Variants of a minibinder against a Bacteroidota HD domain-containing protein

The target, an HD domain-containing protein from Bacteroidota: MFINYIATKTLNMLPIIEKDETIDSILNVYKTDLGHYYEPYKNHVYRVFNFAVSSINSKEDLQKLAIAAAFHDIGIWTNSTFDYLQPSIKLARNYCLTNELTPETTAEIELMIDDHHKLNKVTTSALAELFRQADLVDLSLGLIGNGHEKEYIKAVRNKFENKGFHWFLVKAFLKNLVKNPLNPLPVVKF

The starting minibinder, 85 residues long: SEENLPALVAAISLLRVILQLIADEGSRDENEEDEELAAEGVPGVGTAEEREERAPLRREENRRIADFPFRAMARTLLLKMLASQ

In silico complex, binder last:
């Protein structure tokens, strides 16, 4: 215990959150839709969640991050589409309404999903910008660090292995390029 | 008021490296799957020597293949920037 405390404080490393009930309860509902990608997607969600929570001190913001992380890419599998932002937002909105979250909280979660592939910074919500950067850390396999220690990024990626997630996304892009040659990345915007 | 050109340049400047890293990771995953199938006795994955020889060739081929999505993504981002003007 004492050595773990000193090592954590000296390296300024955050503990890895290995389980979140909100994430698990949401993803379990869609386990059949996710199919073979249940574990790869769940691992991606947990990596993004960990990269995002380093700046969070409130239970409300942690809940928003967990909900946004769980839903943000899920439309790829629930709707079999690479234009997955609106399908993902619809599912997140329904979750928020069913769980009686406020309209303000619901709108911020929707914004976090809608803008997580913006190339420019999100200026309308600090939490949405934090989430965008966290997803970018994972999408770049940690090449973009967003101020995280390299050892922390490695530890998160070792705990939550890729399991072919990123390579699947490249292959999915190529399939969509055939269908939509002029706009094969509909989810990316400025 | 948005600075779309700097955002585009930043995205493209790292995109090729990111895609190569993704392809390398995919190659390792495919090689690990071959080893698991061989350990289970599944036919068709080759001898241990054949798998060892295939691994670096798979990495080279997947890196070469990744250049195509790089070019397609870069073109797409440029077109999106022009449409947003």
């Amino acid at each position: 215990m004492f050595i773990n405390y000193i090592a954590t404080k000296t390296l300024n490393m955050l503990p890895i959150i290995e389980k979140d009930e909100t994430i698990d309860s949401i993803l379990n509902v869609y386990k059949t839709d996710l199919g073979h990608y249940y574990e790869p997607y769940k691992n991606h969600v947990y990596r993004v969640f960990n990269f995002a929570v380093s700046s969070i001190n409130s239970k409300e913001d942690l809940q928003k991050l967990a909900i946004a992380a769980a839903f943000h890419d899920i439309g790829i599998w629930t709707n079999s589409t690479f234009d997955y932002l609106q399908p993902s937002i619809k599912l997140a909105r329904n979750y928020c309404l069913t769980n009686e979250l406020t309209p303000e909280t619901t709108a911020e979660i929707e914004l976090m999903i809608d803008d997580h592939h913006k190339l420019n910074k999100v200026t309308t919500s600090a939490l949405a910008e934090l989430f965008r950067q966290a997803d970018l850390v994972d999408l770049s396999l940690g090449l973009i660090g967003n101020g995280h220690e390299k050892e922390y990024i490695k530890a998160v990626r070792n705990k939550f292995e890729n399991k072919g997630f990123h390579w699947f996304l490249v292959k999915a892009f190529l399939k969509n390029l055939v269908k939509n040659p002029l706009n094969p990345l509909p989810v990316v915007k400025f | 008021s948005e600075e779309n050109l700097p955002a585009l340049v930043a995205a493209i400047s790292l995109l090729r490296v990111i895609l190569q890293l993704i392809a390398d990771e995919g190659s390792r995953d495919e090689n690990e799957e071959d080893e698991e199938l061989a350990a289970e006795g599944v036919p068709g994955v080759g001898t241990a020597e054949e798998r060892e020889e295939r691994a670096p060739l798979r990495r080279e081929e997947n890196r070469r293949i990744a250049d195509f999505p790089f070019r397609a993504m870069a073109r797409t981002l440029l077109l999106k920037m022009l449409a947003s003007q």

The site is largely hydrophobic. Binder helix 1 runs from target L119, N120 and F190, past S140, L141 and I144, to the loop at N162 to G164. Helix 2 lies along the target helix bearing W167, V170, F173, L174 and L177, then meets the loop from N183 to F190. All structures and binding effects described here come from computation, and none has been measured at the bench. Each variant is compared with the reference, the best design so far, initially the starting sequence.

1. E2->Y + M73->E. Binder E2, in the opening loop, hydrogen-bonds to target N120, and M73 in helix 2 rests on target F173 and L185. Computed binding drops steeply. The binder can no longer be placed reliably; burying a carboxylate against two hydrophobic residues is a likely cause, though the edits are not separated.

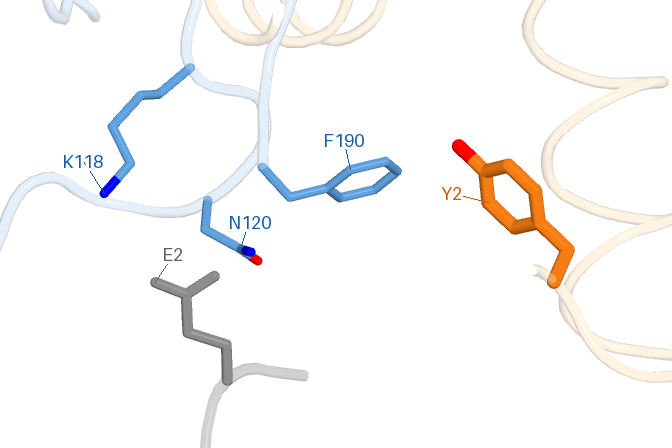
E2->Y laid onto the earlier pose near target K118, N120 and F190, with the old side chain gray, the new one orange and target residues blue. Each close-up shows one of several predicted models, with close polar atoms joined by dashes; the text goes by what most predictions agree on, which may be fewer bonds.

2. N4->L + A72->Y. At the start of helix 1, N4 hydrogen-bonds to target N120 and touches F190; A72 in helix 2 faces target F173 and L177. The variant scores below the reference. Both new side chains keep the nonpolar contacts, but leucine cannot make the hydrogen bond, and tyrosine may be too bulky here.

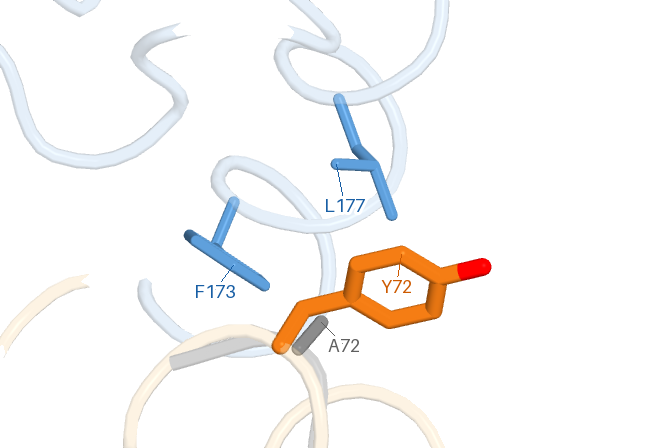
A72->Y beside target F173 and L177.

3. E2->D + M73->I. The original residues meet target N120 and the F173/L185 pair, respectively. Computed binding is essentially unchanged. D2 makes no lasting contact, while I73 keeps both partners, suggesting that the E2 hydrogen bond is dispensable and that another hydrophobic residue can serve at 73.

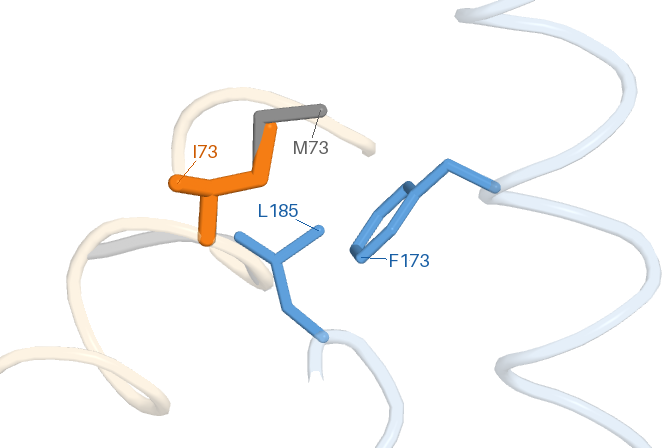
M73->I beside target F173 and L185.

4. E30->Q. This helix 1 glutamate hydrogen-bonds to target W167 and forms a salt bridge with K171. The variant scores level with the reference. Glutamine holds neither interaction, so they probably add little, as is common where water competes for polar groups.

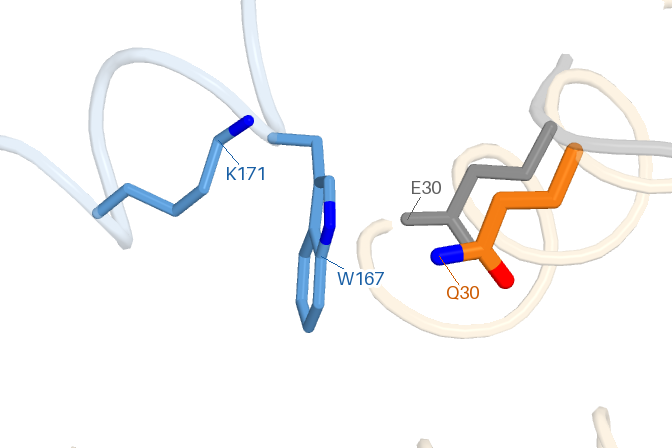
E30->Q with target W167 and K171.

5. F68->N. The ring of F68, in helix 2, lies against target L174 and L177. The predicted loss is large, and no dependable pose emerges. A small polar amide presumably cannot replace the ring as a cover for two leucines.

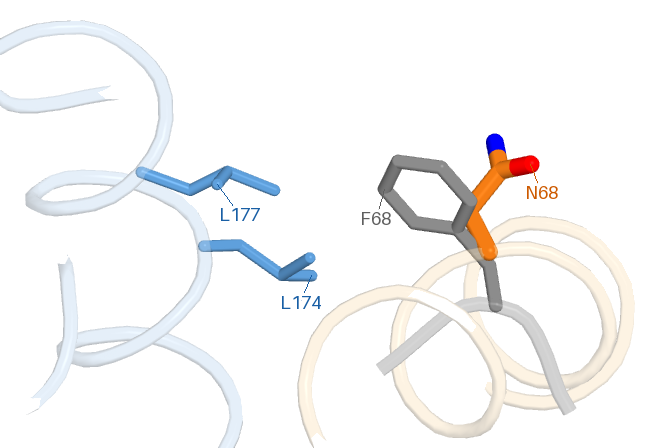
F68->N with target L174 and L177.

6. L21->M + E25->N. In helix 1, L21 grazes target L141, while E25 lies against L141, hydrogen-bonds to N162 and pairs with R157. This variant scores far below the reference. The binder shifts, putting M21 on target H166, W167 and V170 and N25 on W167. Losing the glutamate's reach and charge may free the helix to move, although methionine could contribute.

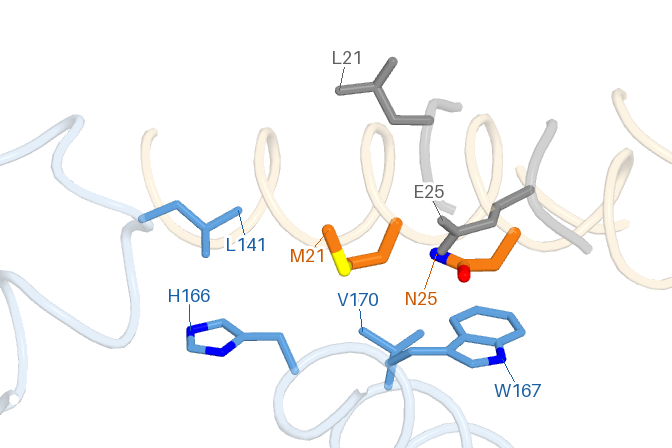
L21->M + E25->N, with the old binder laid onto the new pose, near target L141, H166, W167 and V170.

7. I22->L + L77->P. I22 in helix 1 nestles among target L141, H166, W167 and V170, and L77 in helix 2 touches target V188. Computed binding goes down sharply. In a shifted pose, L22 retains only L141 and H166, and P77 has no stable partner. Proline may disrupt helix 2, but either edit could be responsible.

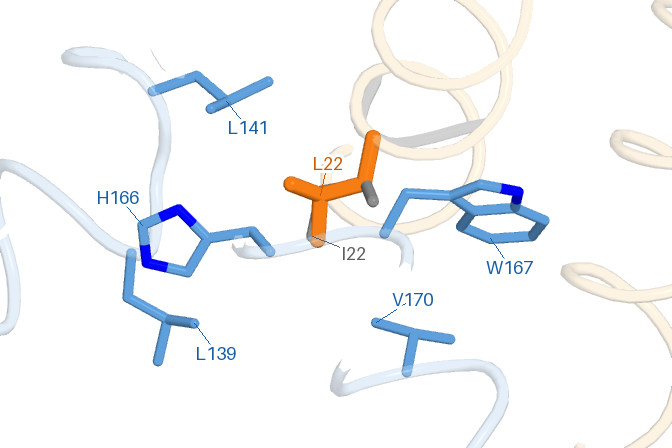
I22->L among target L139, L141, H166, W167 and V170.

8. E25->L. The glutamate that meets target L141, R157 and N162 now changes alone. The result is a large predicted loss. Leucine gives up all three partners and touches target W167 instead. Together with variant 6, this suggests that the position needs a long polar side chain able to engage the target loop.

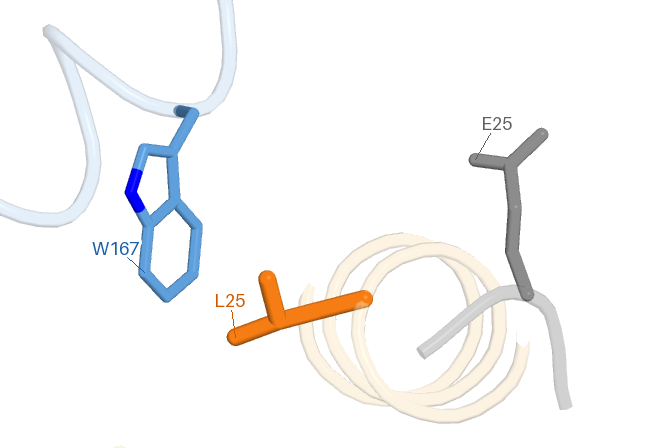
E25->L near target W167, with the old binder laid onto the new pose.

9. I18->A. Midway along helix 1, I18 sits against target S140. Computed binding falls a long way. Alanine only brushes target V170 in an altered pose, and binder N4 and L8 leave target F190. The bulk of isoleucine seems to help seat the whole helix.

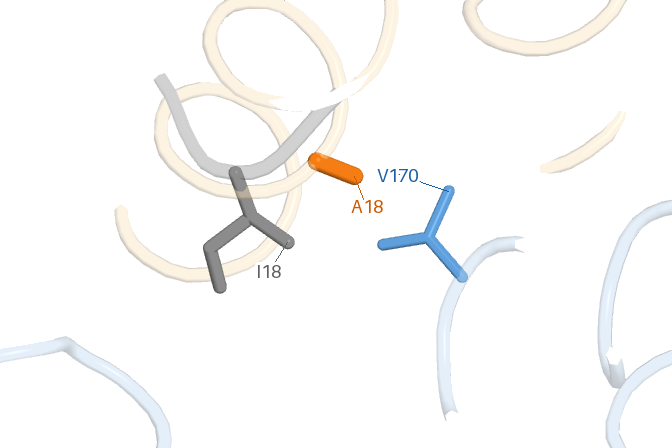
I18->A near target V170, with the old binder laid onto the new pose.

10. A23->W. The methyl of A23, in helix 1, touches target W167. The variant scores below the reference. Tryptophan reaches both W167 and V170, but binder I22 and E25 lose target L141, so the larger ring probably displaces its neighbours.

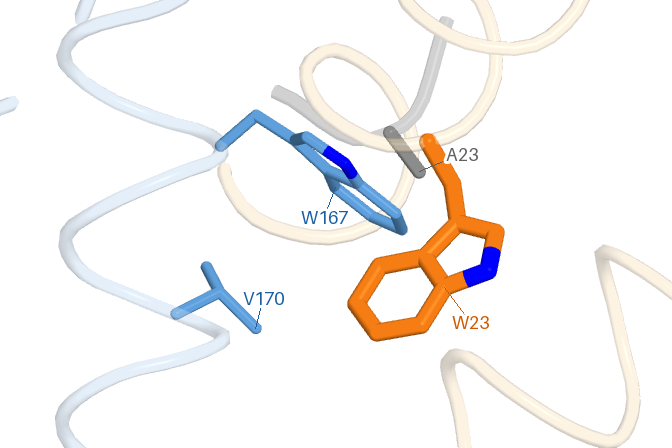
A23->W beside target W167 and V170.

11. L8->E + A72->L. L8 in helix 1 leans on target F190, and A72 on target F173 and L177. There is a predicted loss. E8 finds no steady partner, L72 keeps only L177, and binder N4 loses its contacts. Charge beside F190 and crowding at 72 are both plausible causes.

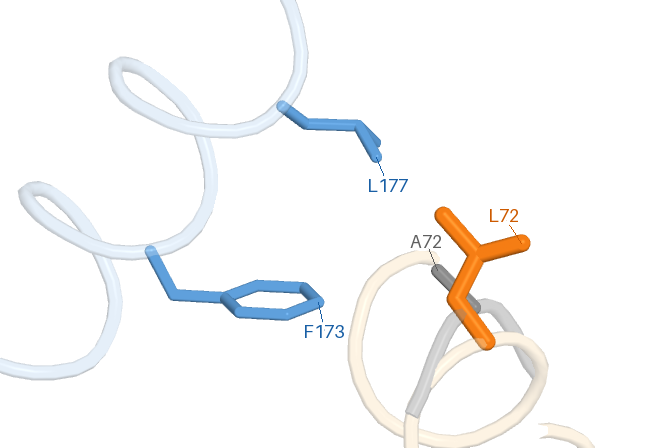
A72->L with target F173 and L177.

12. L37->M. This helix 1 leucine has no persistent contact with the target. Computed binding holds steady. Methionine makes none either, as expected of a conservative edit outside the interface.

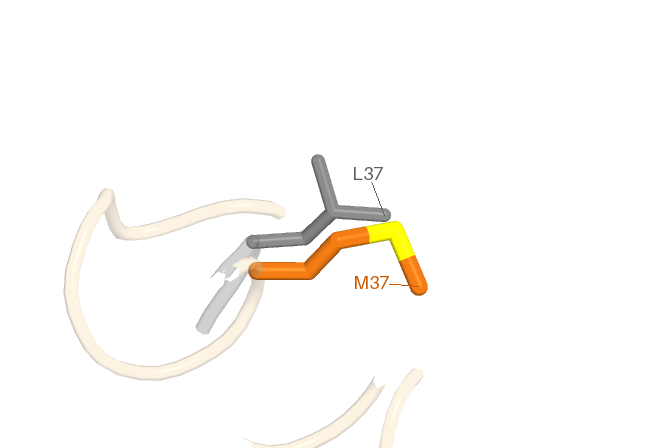
L37->M, with no target residue close enough to draw.

13. D29->H. In helix 1, D29 touches target G164 and hydrogen-bonds to its backbone. Computed binding goes up, and this variant becomes the reference. Histidine bonds to the backbone of target K163 and lies against K163 and G164. Binder E25 also trades its bonds with R157 and N162 for that same stretch of backbone, so the gain may reflect a better fit to the loop as a whole.

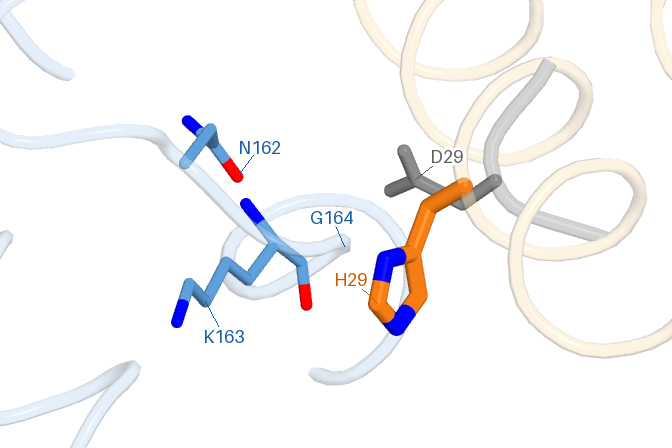
D29->H beside target N162, K163 and G164.

14. I22->W. With H29 carried forward, I22 contacts target L141, H166 and W167. The variant scores about the same as the reference. Tryptophan hydrogen-bonds to the backbone of target L139 and touches L139, L141, H166 and V170. Lost contacts, including its own with W167 and that of binder V17 with target L143, may offset the additions.

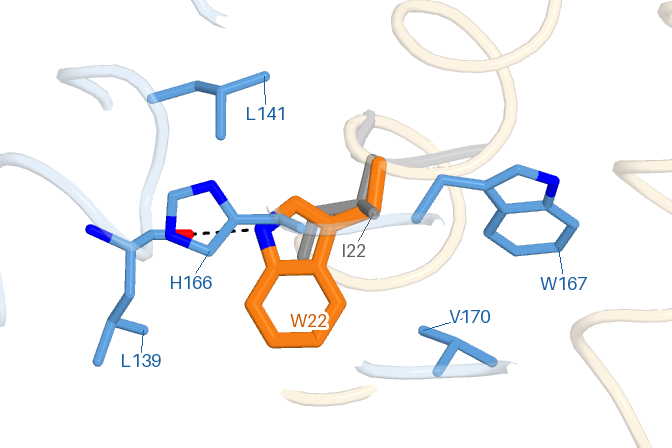
I22->W among target L139, L141, H166, W167 and V170.

15. E3->G + N62->T. E3, in the opening loop, only skims target N120; N62 in helix 2 rests on target W167. Computed binding goes down. The new residues keep those contacts, although binder E30 loses its bond to W167 and P69 leaves target F173. The contacts offer no clear explanation.

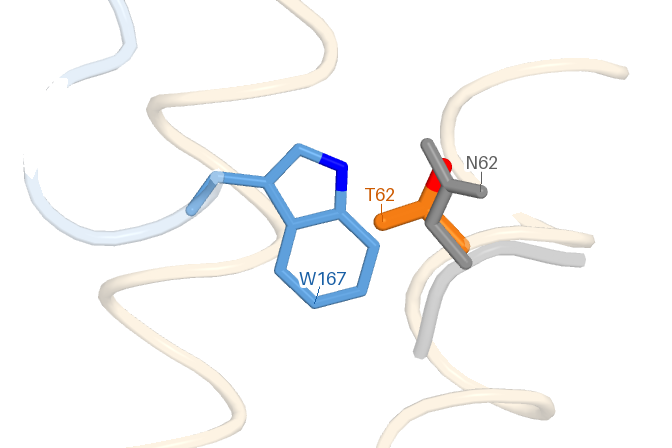
N62->T beside target W167.

16. A23->L. The alanine facing target W167 is replaced again. The variant falls far below the reference in computed binding. Leucine still touches W167, but binder E25 loses its backbone bonds to target K163 and G164 and returns to R157. As with tryptophan, extra bulk here appears to disturb the neighbouring contacts.

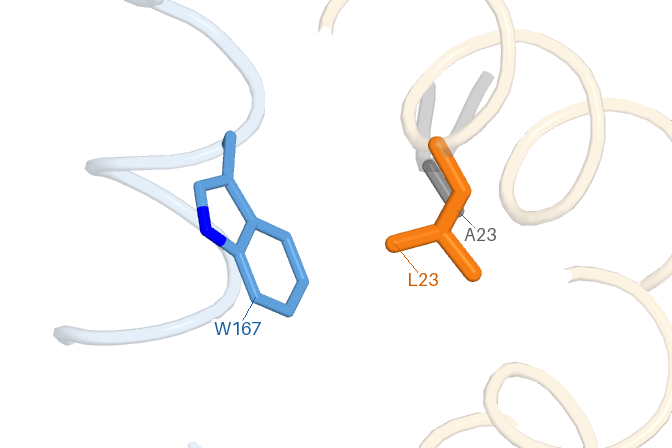
A23->L beside target W167.

17. M73->F + M81->Y. In helix 2, M73 covers target F173 and L185, and M81 meets target F190. No appreciable change is predicted. The rings keep the same partners, so this surface seems to accept aromatic side chains without preferring them.

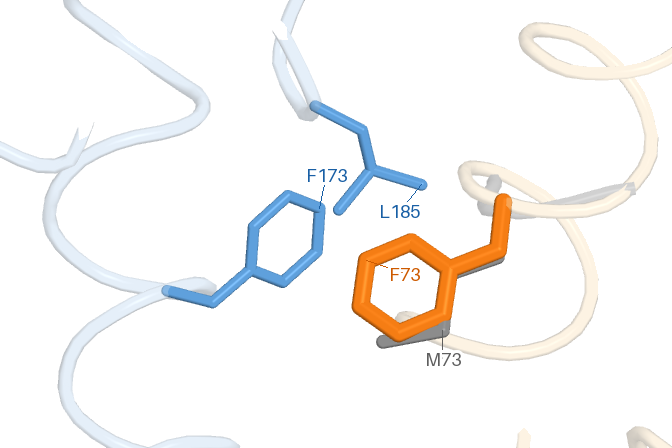
M73->F with target F173 and L185.

18. Q20->P + P69->A. Q20 in helix 1 has no regular target contact, while P69 in helix 2 touches target V170, F173 and L174. The pair brings a predicted gain and is kept. P20 stays off the target and A69 retains F173 and L174. Binder L14, L21 and I65 pick up target S140, L141 and W167, respectively, while contacts with L143 lapse. Alanine may regularize helix 2, or proline may adjust helix 1; neither edit is tested alone.

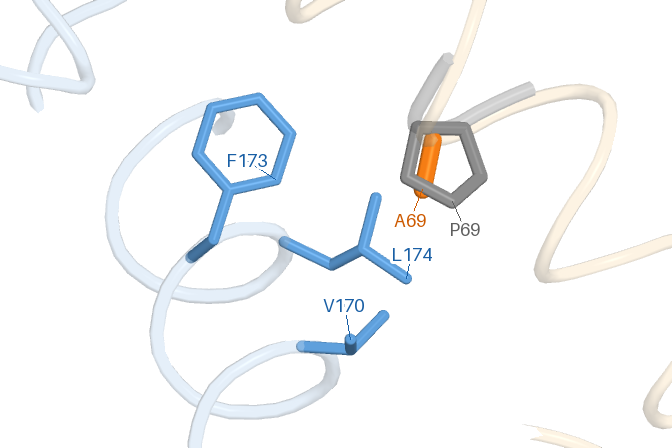
P69->A with target V170, F173 and L174.

The best design is variant 18, which carries Q20->P + D29->H + P69->A. It scores far above the start in computed binding, with a confidently predicted interface.

Its sequence: SEENLPALVAAISLLRVILPLIADEGSRHENEEDEELAAEGVPGVGTAEEREERAPLRREENRRIADFAFRAMARTLLLKMLASQ

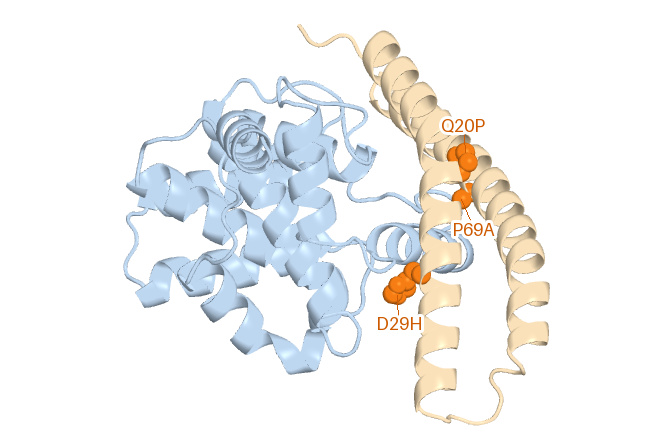
The final complex, with the target pale blue, the binder pale orange and side chains that differ from the start as orange spheres.

The predictions favor a binder that covers the target's hydrophobic surface and hydrogen-bonds to the backbone of its K163/G164 loop. Single edits make the strongest case for a bulky hydrophobic residue at binder 18, phenylalanine at 68, glutamate at 25, histidine at 29 and a small alanine at 23 against target W167. Position 22 accepts isoleucine or tryptophan, and 73 accepts methionine, isoleucine or phenylalanine. Alanine at 69 is favored in combination with proline at 20.

The predictions argue against enlarging binder 23, shrinking 18, making 68 small and polar, or making 25 nonpolar. Paired edits also caution, less certainly, against charge at 8 or 73, bulk at 72, proline at 77 and loss of the N4 hydrogen bond to target N120.